# Designing a minibinder against a DUF3805 domain-containing protein

The target was a DUF3805 domain-containing protein from Bacteroidota, possibly just one domain of it.

Target sequence: MKYLLITFFLLLRIGDGTKDYTSVTGLYQIQIPDTWFVEVTGKWGEQYLKKGEYKGDFDIDIRSFLKEADAKASYYELLPTFKNATLTRLNEVEVIICSGIFEEEQEYNWVFYFGKYEIWCQYKFDPKTLDEAELAEVTKSMESMTFFNIE

Starting binder sequence: MNKYGIFPLTPAEEAYVARLEAASGLDDDDLPPEEEERLVLAQIAELDEELDRNPTREVFAAYQYFYRRLRDVRRRL

This is the structural model for those sequences.
């Protein structure tokens, strides 16, 4: 019995090459590749890094408001800047997905709205050095996002 | 637009960041990287205290801006 449980636990740890990270706020959990590491940026943000050559910057920053955030209002504020902005849901959480090129940098944004929080997730890179595998890793991590009530 | 921000800054947010940069000497293009890092860290510490007292959108925007600036200067050290 005990040896079977130990063996099962070890197999789970070898599984898919990803790990869970819980934000410094406790607001969200994200799955990221095992080879990535996190630098906490004070009380409200994270910079996600990987060893070796990294083509872009992946950052998540949280804003807390005094009242419940309004995803629909935010969507209309973003449309003039991001013509491709889409308000949708990922894992039952409202998210604005938008992208563009600004000052020769490609930006991909996922902006989640949960309670009174706005969670701005951005992957930014030089379009001349597009790494499709890295973009796919970021996109998969965004699809893994889960959120927790921390009030 | 803003150089280090993650989200588009409003004119008020840009003005606030510019005022903080001017007051701290961070608007000087000739700062050595080591001094720039020190000044950015000091600004972050002040903003961290301000977020505790006054968590407005512009204070959050400045806090995020200076953390991005910190990463940039550390890449130049």
């Amino acid at each position: 019995m005990k040896y079977l449980l130990i063996t099962f636990f070890l197999l789970l740890r070898i599984g898919d090459g990803t790990k869970d990270y819980t934000s410094v706020t406790g607001l969200y959990q994200i799955q990221i590749p095992d080879t990535w590491f996190v630098e906490v940026t004070g009380k409200w943000g994270e910079q996600y890094l990987k060893k070796g050559e990294y083509k872009g910057d992946f950052d998540i920053d949280i804003r807390s408001f005094l009242k419940e955030a309004d995803a629909k209002a935010s969507y209309y504020e973003l449309l003039p800047t991001f013509k491709n902005a889409t308000l949708t849901r990922l894992n039952e959480v409202e998210v604005i997905i938008c992208s563009g090129i600004f000052e020769e940098e490609q930006e991909y944004n996922w902006v989640f709205y949960f309670g009174k929080y706005e969670i701005w997730c951005q992957y930014k890179f030089d379009p001349k050095t597009l790494d499709e595998a890295e973009l796919a890793e970021v996109t998969k991590s965004m699809e893994s996002m889960t959120f927790f009530n921390i009030e | 637009m803003n150089k280090y921000g993650i989200f588009p800054l409003t004119p008020a947010e840009e003005a606030y960041v510019a005022r903080l940069e001017a007051a701290s000497g961070l608007d000087d293009d000739d700062l050595p990287p080591e001094e720039e890092e020190r000044l950015v860290l000091a600004q972050i510490a002040e903003l961290d205290e301000e977020l505790d007292r006054n968590p407005t959108r512009e204070v959050f925007a400045a806090y995020q801006y200076f953390y991005r600036r910190l990463r940039d200067v550390r890449r130049r050290l």

All structures and changes in binding described here were predicted by computation, and none was measured.

## The N-terminal loop and the middle of helix 3

Step 1 introduced F7Y/Y67W. In the binder's N-terminal loop, F7 lay against target R63 and W120, while Y67 on helix 3 covered target T41 and G42 and hydrogen-bonded to the G42 backbone. The design ranked higher and became the current lead. Y7 kept its neighbors and added a hydrogen bond to R63; W67 still covered T41 and G42, without the backbone bond. Either the new hydroxyl or the broader ring could have been responsible.

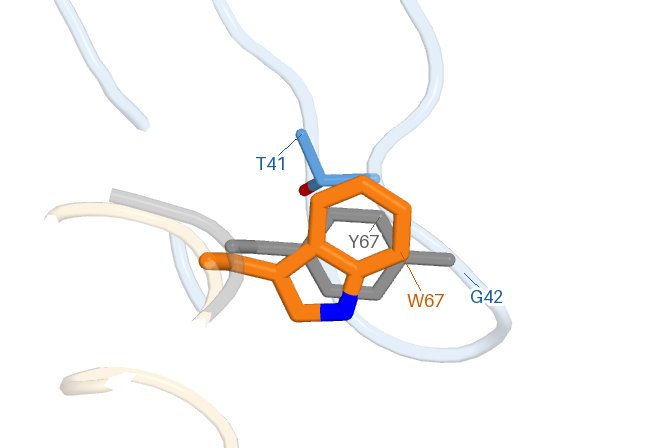
Y67W beside target T41 and G42, with the old side chain gray, the new one orange and target residues blue. These views use one predicted model apiece and draw its polar contacts as dashes; the text goes by what most predictions agree on, which may be fewer bonds.

Step 2 tried L51K/R68Q. L51 on helix 2 only grazed target W44. R68 on helix 3 formed a salt bridge with target D59 and a hydrogen bond with Q122, close to the like charge of K124. The pair ranked lower and was dropped. K51 rested on W44, and Q68 hydrogen-bonded to Q122 and K124 but left D59. Losing that acidic partner, along with the bridge from binder D48 to target K43, may have outweighed the new contacts.

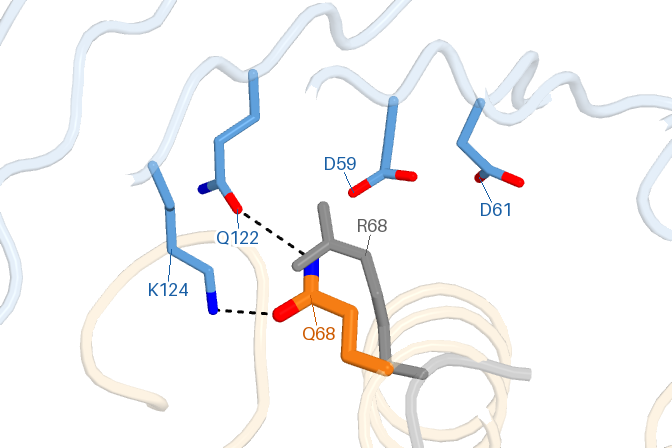
R68Q among target D59, D61, Q122 and K124.

## Helix 2 and the target's K43 loop

In step 3, D48F/L51E changed two helix 2 residues: D48, salt-bridged to target K43, and L51, at the fringe of target W44. This was predicted to destabilize the complex greatly, so the lead stood. F48 touched K43 without pairing charges, while E51 took over the bridge and hydrogen-bonded to W44. These contacts did not explain so large a setback.

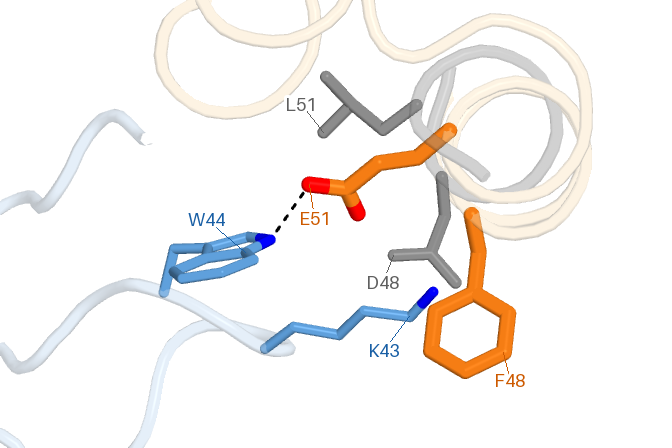
D48F/L51E next to target K43 and W44.

Step 4, D48E/R68M, replaced the binder's D48, paired with target K43, and R68, which engaged target D59 and Q122. The combination was expected to hurt and was not kept. E48 scarcely reached target G42 and K43, and M68 only brushed D59. The weakened polar contacts were a plausible cause; even preserving the charge at position 48 had not preserved its salt bridge.

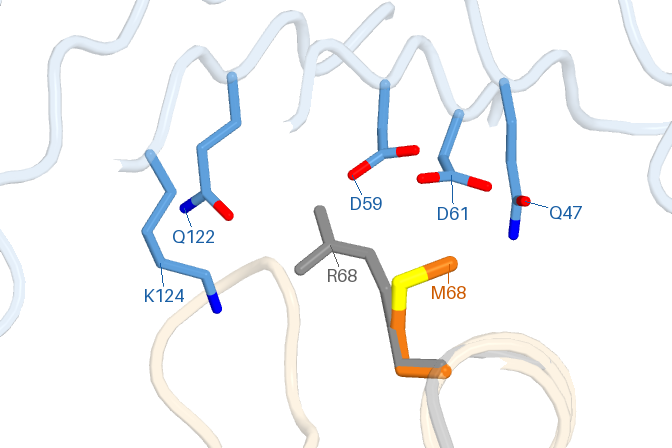
R68M with target D59, D61, Q122 and K124.

## The target strand from D57 to F65

Step 5 made M1R/Q64D. The binder's first residue touched target F102, and Q64 on helix 3 lay against target D61. The ranking was essentially unchanged, and the lead stayed. R1 added a salt bridge to target E107, and D64 formed one with target R63 while sitting near the negative D61. Attraction and repulsion may have canceled.

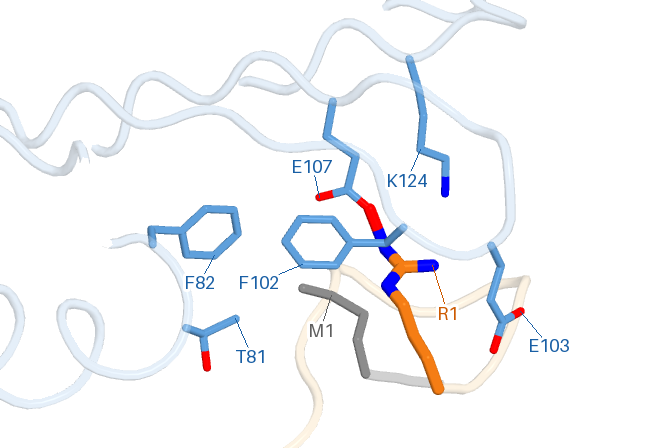
M1R near target F82, F102, E103 and E107.

Step 6 brought Q64H/R68H to helix 3, where Q64 met target D61 and R68 engaged target D59 and Q122 near K124. The histidines were predicted to stabilize the complex, and both entered the current lead. H64 contacted target W44, D61 and I62, hydrogen-bonding to the I62 backbone. H68 stayed against D59 and hydrogen-bonded to D61. Compact polar rings probably suited this strand by combining close fit with hydrogen bonding, and repulsion from K124 may have eased, though neither mutation was tested alone.

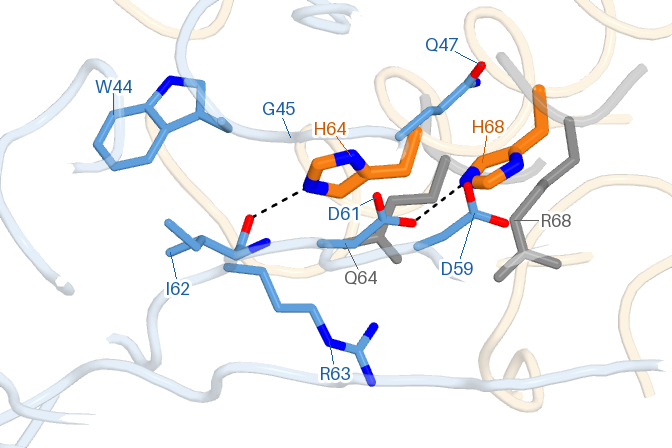
Q64H/R68H facing target W44, D59, D61 and I62.

Step 7 tested I6M/H64Y. In the binder's loop, I6 nestled against target D59, D61, W120 and Q122, with backbone hydrogen bonds to W120 and Q122; H64 met target W44, D61 and I62. The design ranked far lower and was discarded. M6 kept its neighbors but lost the backbone bonds, and Y64 kept the bond to I62 but lost W44. A loosened loop, an oversized ring or both could account for the drop.

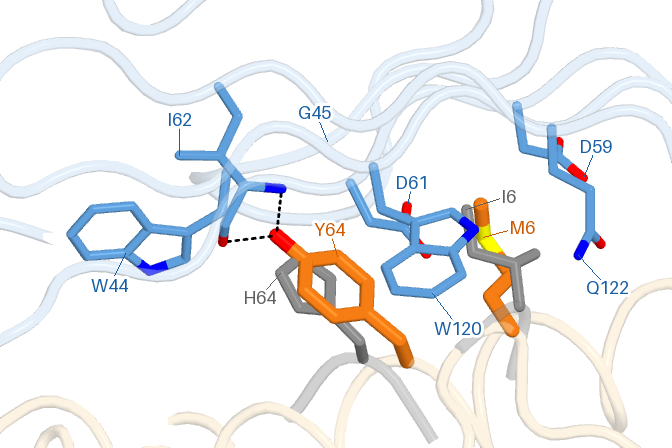
I6M/H64Y with target W44, D61, I62, W120 and Q122.

Step 8 was the single mutation R71K on helix 3. The arginine lay along target Q47 and D57 and formed salt bridges with D57 and D59. Predicted binding hardly moved, and the lead retained R71. Lysine preserved the bridges and the Q47 contact, suggesting that positive charge mattered more here than arginine's particular shape.

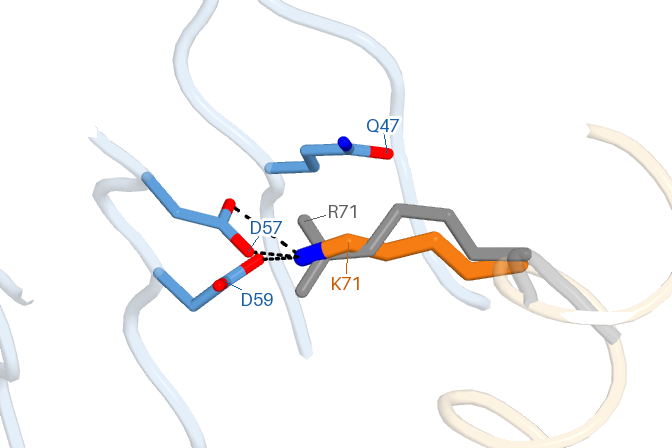
R71K beside target Q47, D57 and D59.

In step 9, R57L replaced a helix 3 arginine that touched target F65 and sat near the positive target R63. The mutation was expected to help and was carried into the current lead. L57 settled against both R63 and F65. Since it came alone, the gain belonged to this mutation, probably because it removed charge repulsion while offering a nonpolar surface.

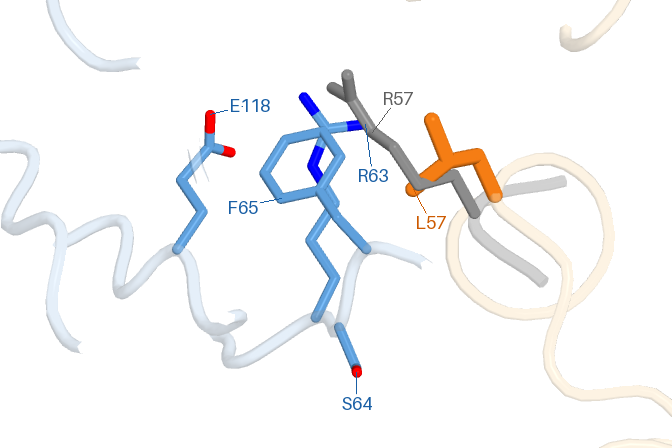
R57L near target R63, S64, F65 and E118.

## Around target W44, R63 and W120

Step 10 combined E13K/F60Q. E13 on helix 1 formed a salt bridge with target R63, and F60 on helix 3 fitted against target W44, R63 and S64. A large destabilization was predicted, and the pair was rejected. K13 found no lasting partner. Q60 kept R63 and hydrogen-bonded to the S64 backbone but lost W44. That bond was apparently a poor exchange for a charge pair and an aromatic contact.

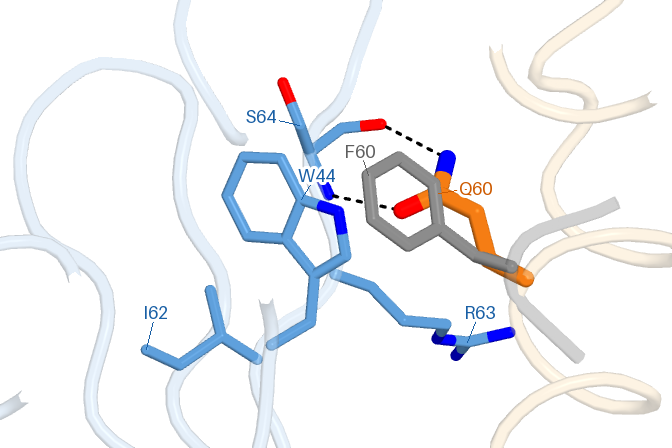
F60Q among target W44, I62, R63 and S64.

Step 11 made P8G/H64R. P8 in the binder's loop rested on target W120, while H64 touched target W44 and D61 and bonded to the I62 backbone. The variant ranked far below the lead and was set aside. The binder shifted on the target: the G8 backbone bonded to target T81, R64 lay against D61 and W120, and binder I6 lost its contacts with target D59 and D61 and its backbone bond to Q122. A more flexible loop or the long arginine may have disturbed the fit.

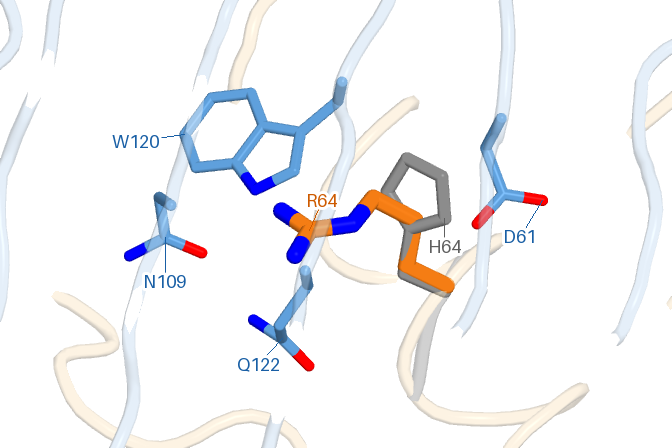
H64R with target D61, N109, W120 and Q122, the old binder laid onto the new pose.

Step 12, H64R/W67R, changed the same histidine, next to target W44, D61 and I62, together with the tryptophan covering target T41 and G42. These mutations were expected to hurt badly and were not adopted. The binder shifted here too. R64 formed a salt bridge with D61, and R67 bridged to target D59 and D61 amid new hydrogen bonds, yet binder I6 lost the same contacts as in step 11. The shared H64R was a reasonable suspect, although never isolated, and the new charge pairs seemed unable to compensate for the displacement.

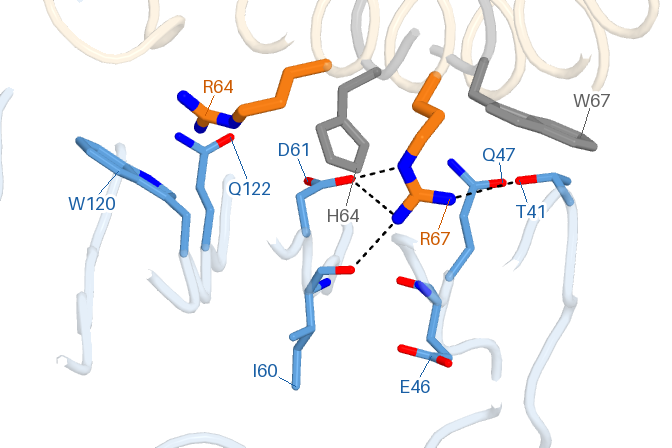
H64R/W67R with target T41, E46, Q47, D61 and W120.

Step 13 tried F60M/R75K on helix 3. F60 contacted target W44, R63 and S64, and R75 was salt-bridged to target D57. The design ranked lower, leaving the lead in place. M60 touched W44 and F65 on the target but left R63 and S64. K75 hardly reached D57, and binder R71 also lost its bridge to that residue. Either the missing ring or the weaker charge pairing could have been to blame.

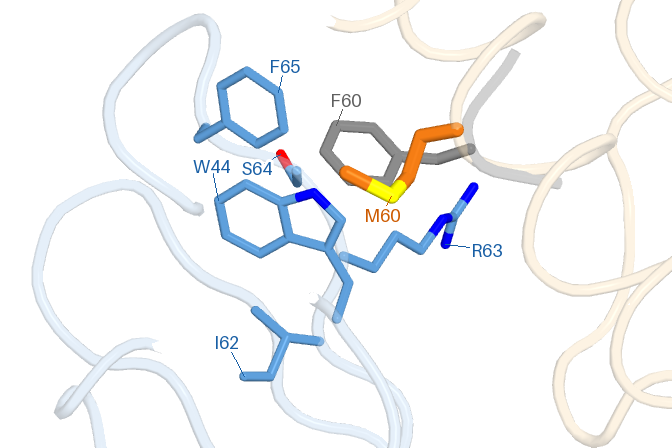
F60M beside target W44, R63, S64 and F65.

## The length of helix 3 and its flanking contacts

Step 14 applied W67N alone, replacing the ring over target T41 and G42. It was expected neither to help nor to hurt appreciably, and W67 stayed. N67 touched only T41, and binder Y63 lost its hydrogen bond to the target K43 backbone. A large ring thus seemed dispensable at position 67, which hinted, without proving it, that F7Y had mattered more in step 1.

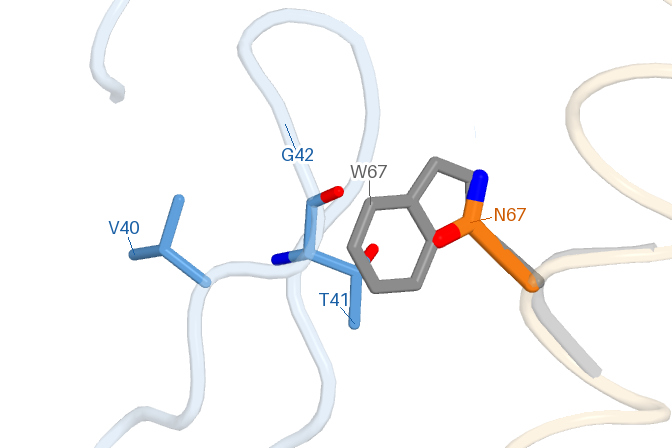
W67N next to target V40, T41 and G42.

In step 15, F60Y/R71N altered the ring against target W44, R63 and S64 and the arginine bridging to target D57 and D59. The pair was predicted to destabilize the complex severely and was dropped. Y60 kept the same neighbors, whereas N71 merely skimmed target T41 and Q47, and binder R75 also lost its bridge to D57. The lost charge pairs offered the clearest explanation, though a cost from the tyrosine hydroxyl could not be excluded.

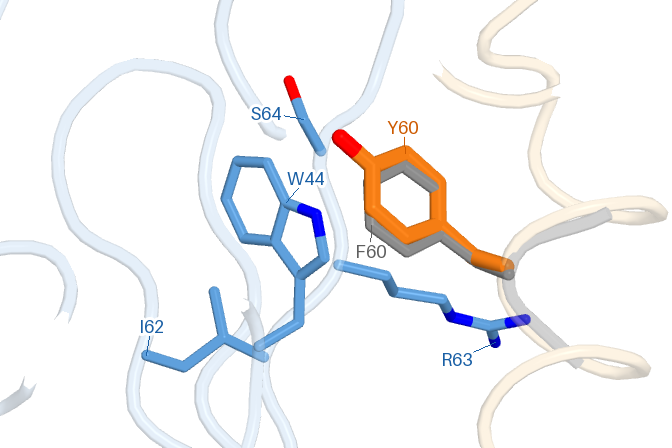
F60Y with target W44, I62, R63 and S64.

Step 16 introduced P8L/F60A, replacing the proline on target W120 and the phenylalanine on target W44, R63 and S64. The result ranked much lower and was not retained. L8 contacted target L78 and T81 instead of W120, and A60 reached only R63. Giving up contact with these target tryptophans was the likely cost.

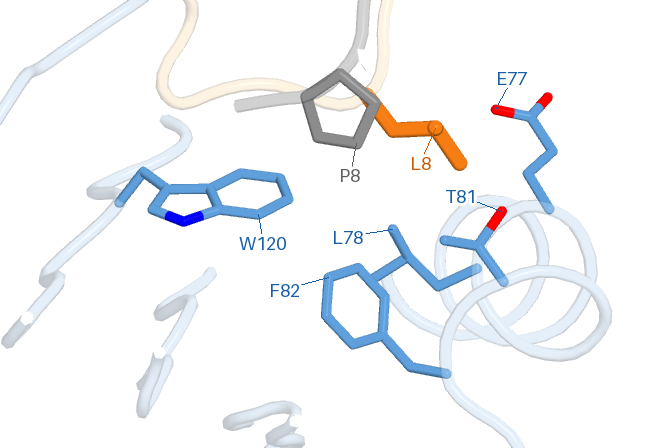
P8L near target L78, T81, F82 and W120.

Step 17 tested L51A/Y63W. L51 made only glancing contact with target W44, while Y63 on helix 3 leaned on W44 and hydrogen-bonded to the target K43 backbone. The change was expected to hurt, so the lead was kept. A51 remained marginal, and W63 touched target G42 and W44 without the bond to K43. Because that bond had vanished harmlessly in step 14, the bulkier ring or the loss of leucine may have mattered more.

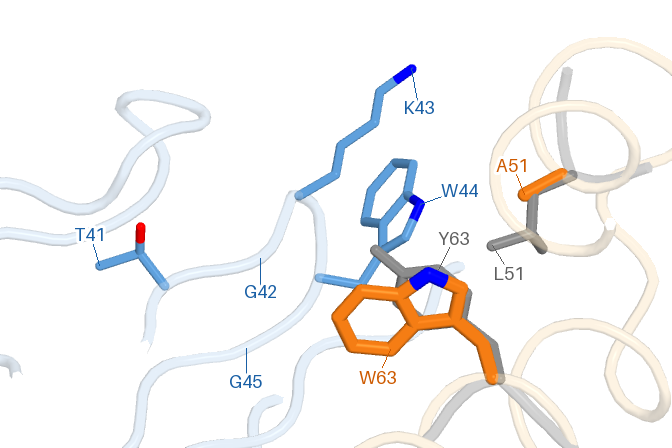
L51A/Y63W along target G42, K43 and W44.

Step 18, E13T/R71Q, replaced the glutamate paired with target R63 and the arginine paired with target D57 and D59. It ranked below the current lead and was discarded. T13 had no consistent target contact, and Q71 touched target T41 and hydrogen-bonded to Q47. Neutral side chains presumably could not make up for the salt bridges.

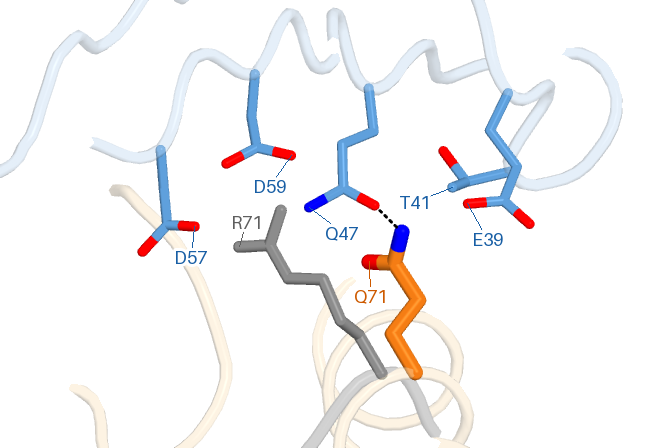
R71Q among target T41, Q47, D57 and D59.

## The interface as a whole

The best design was the lead from step 9, carrying F7Y/R57L/Q64H/Y67W/R68H. It ranked far higher than the start, and its interface was predicted with confidence.

Final binder sequence: MNKYGIYPLTPAEEAYVARLEAASGLDDDDLPPEEEERLVLAQIAELDEELDRNPTLEVFAAYHYFWHRLRDVRRRL

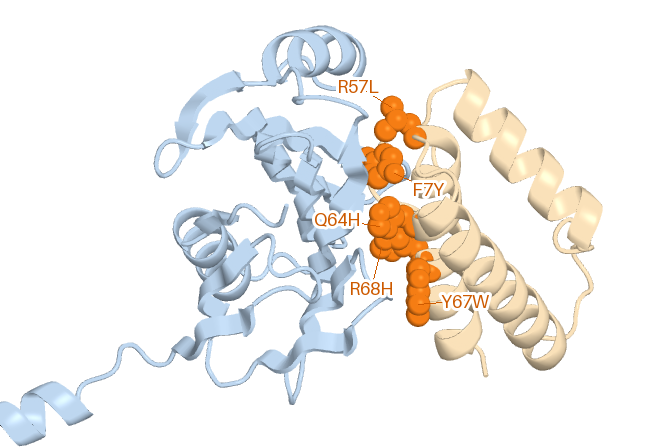
The final complex, with the target pale blue, the binder pale orange and side chains that differ from the start as orange spheres.

The predictions favored a binder that laid helix 3 along the target's D57 to F65 stretch and matched its changing chemistry. Near target R63, F65 and W44, this meant nonpolar leucine at binder position 57, the only gain isolated to one mutation, with phenylalanine at 60 and tyrosine at 63. Every replacement of F60 ranked lower, though each came with a second mutation. Histidines at 64 and 68 together suited the middle of the strand. Opposite target D57 and D59, the favored designs kept positive charge, with arginine or lysine at 71 and arginine at 75. Position 67 accepted either tryptophan or asparagine.

Outside that helix, the predictions favored keeping binder I6, Y7 and P8 against target W120, the I6 backbone bonded to target Q122, binder E13 paired with target R63, and aspartate at binder position 48. They argued against arginine at 57, tyrosine or arginine at 64, neutral residues at 71, and combinations that displaced the N-terminal loop, even when those offered new salt bridges.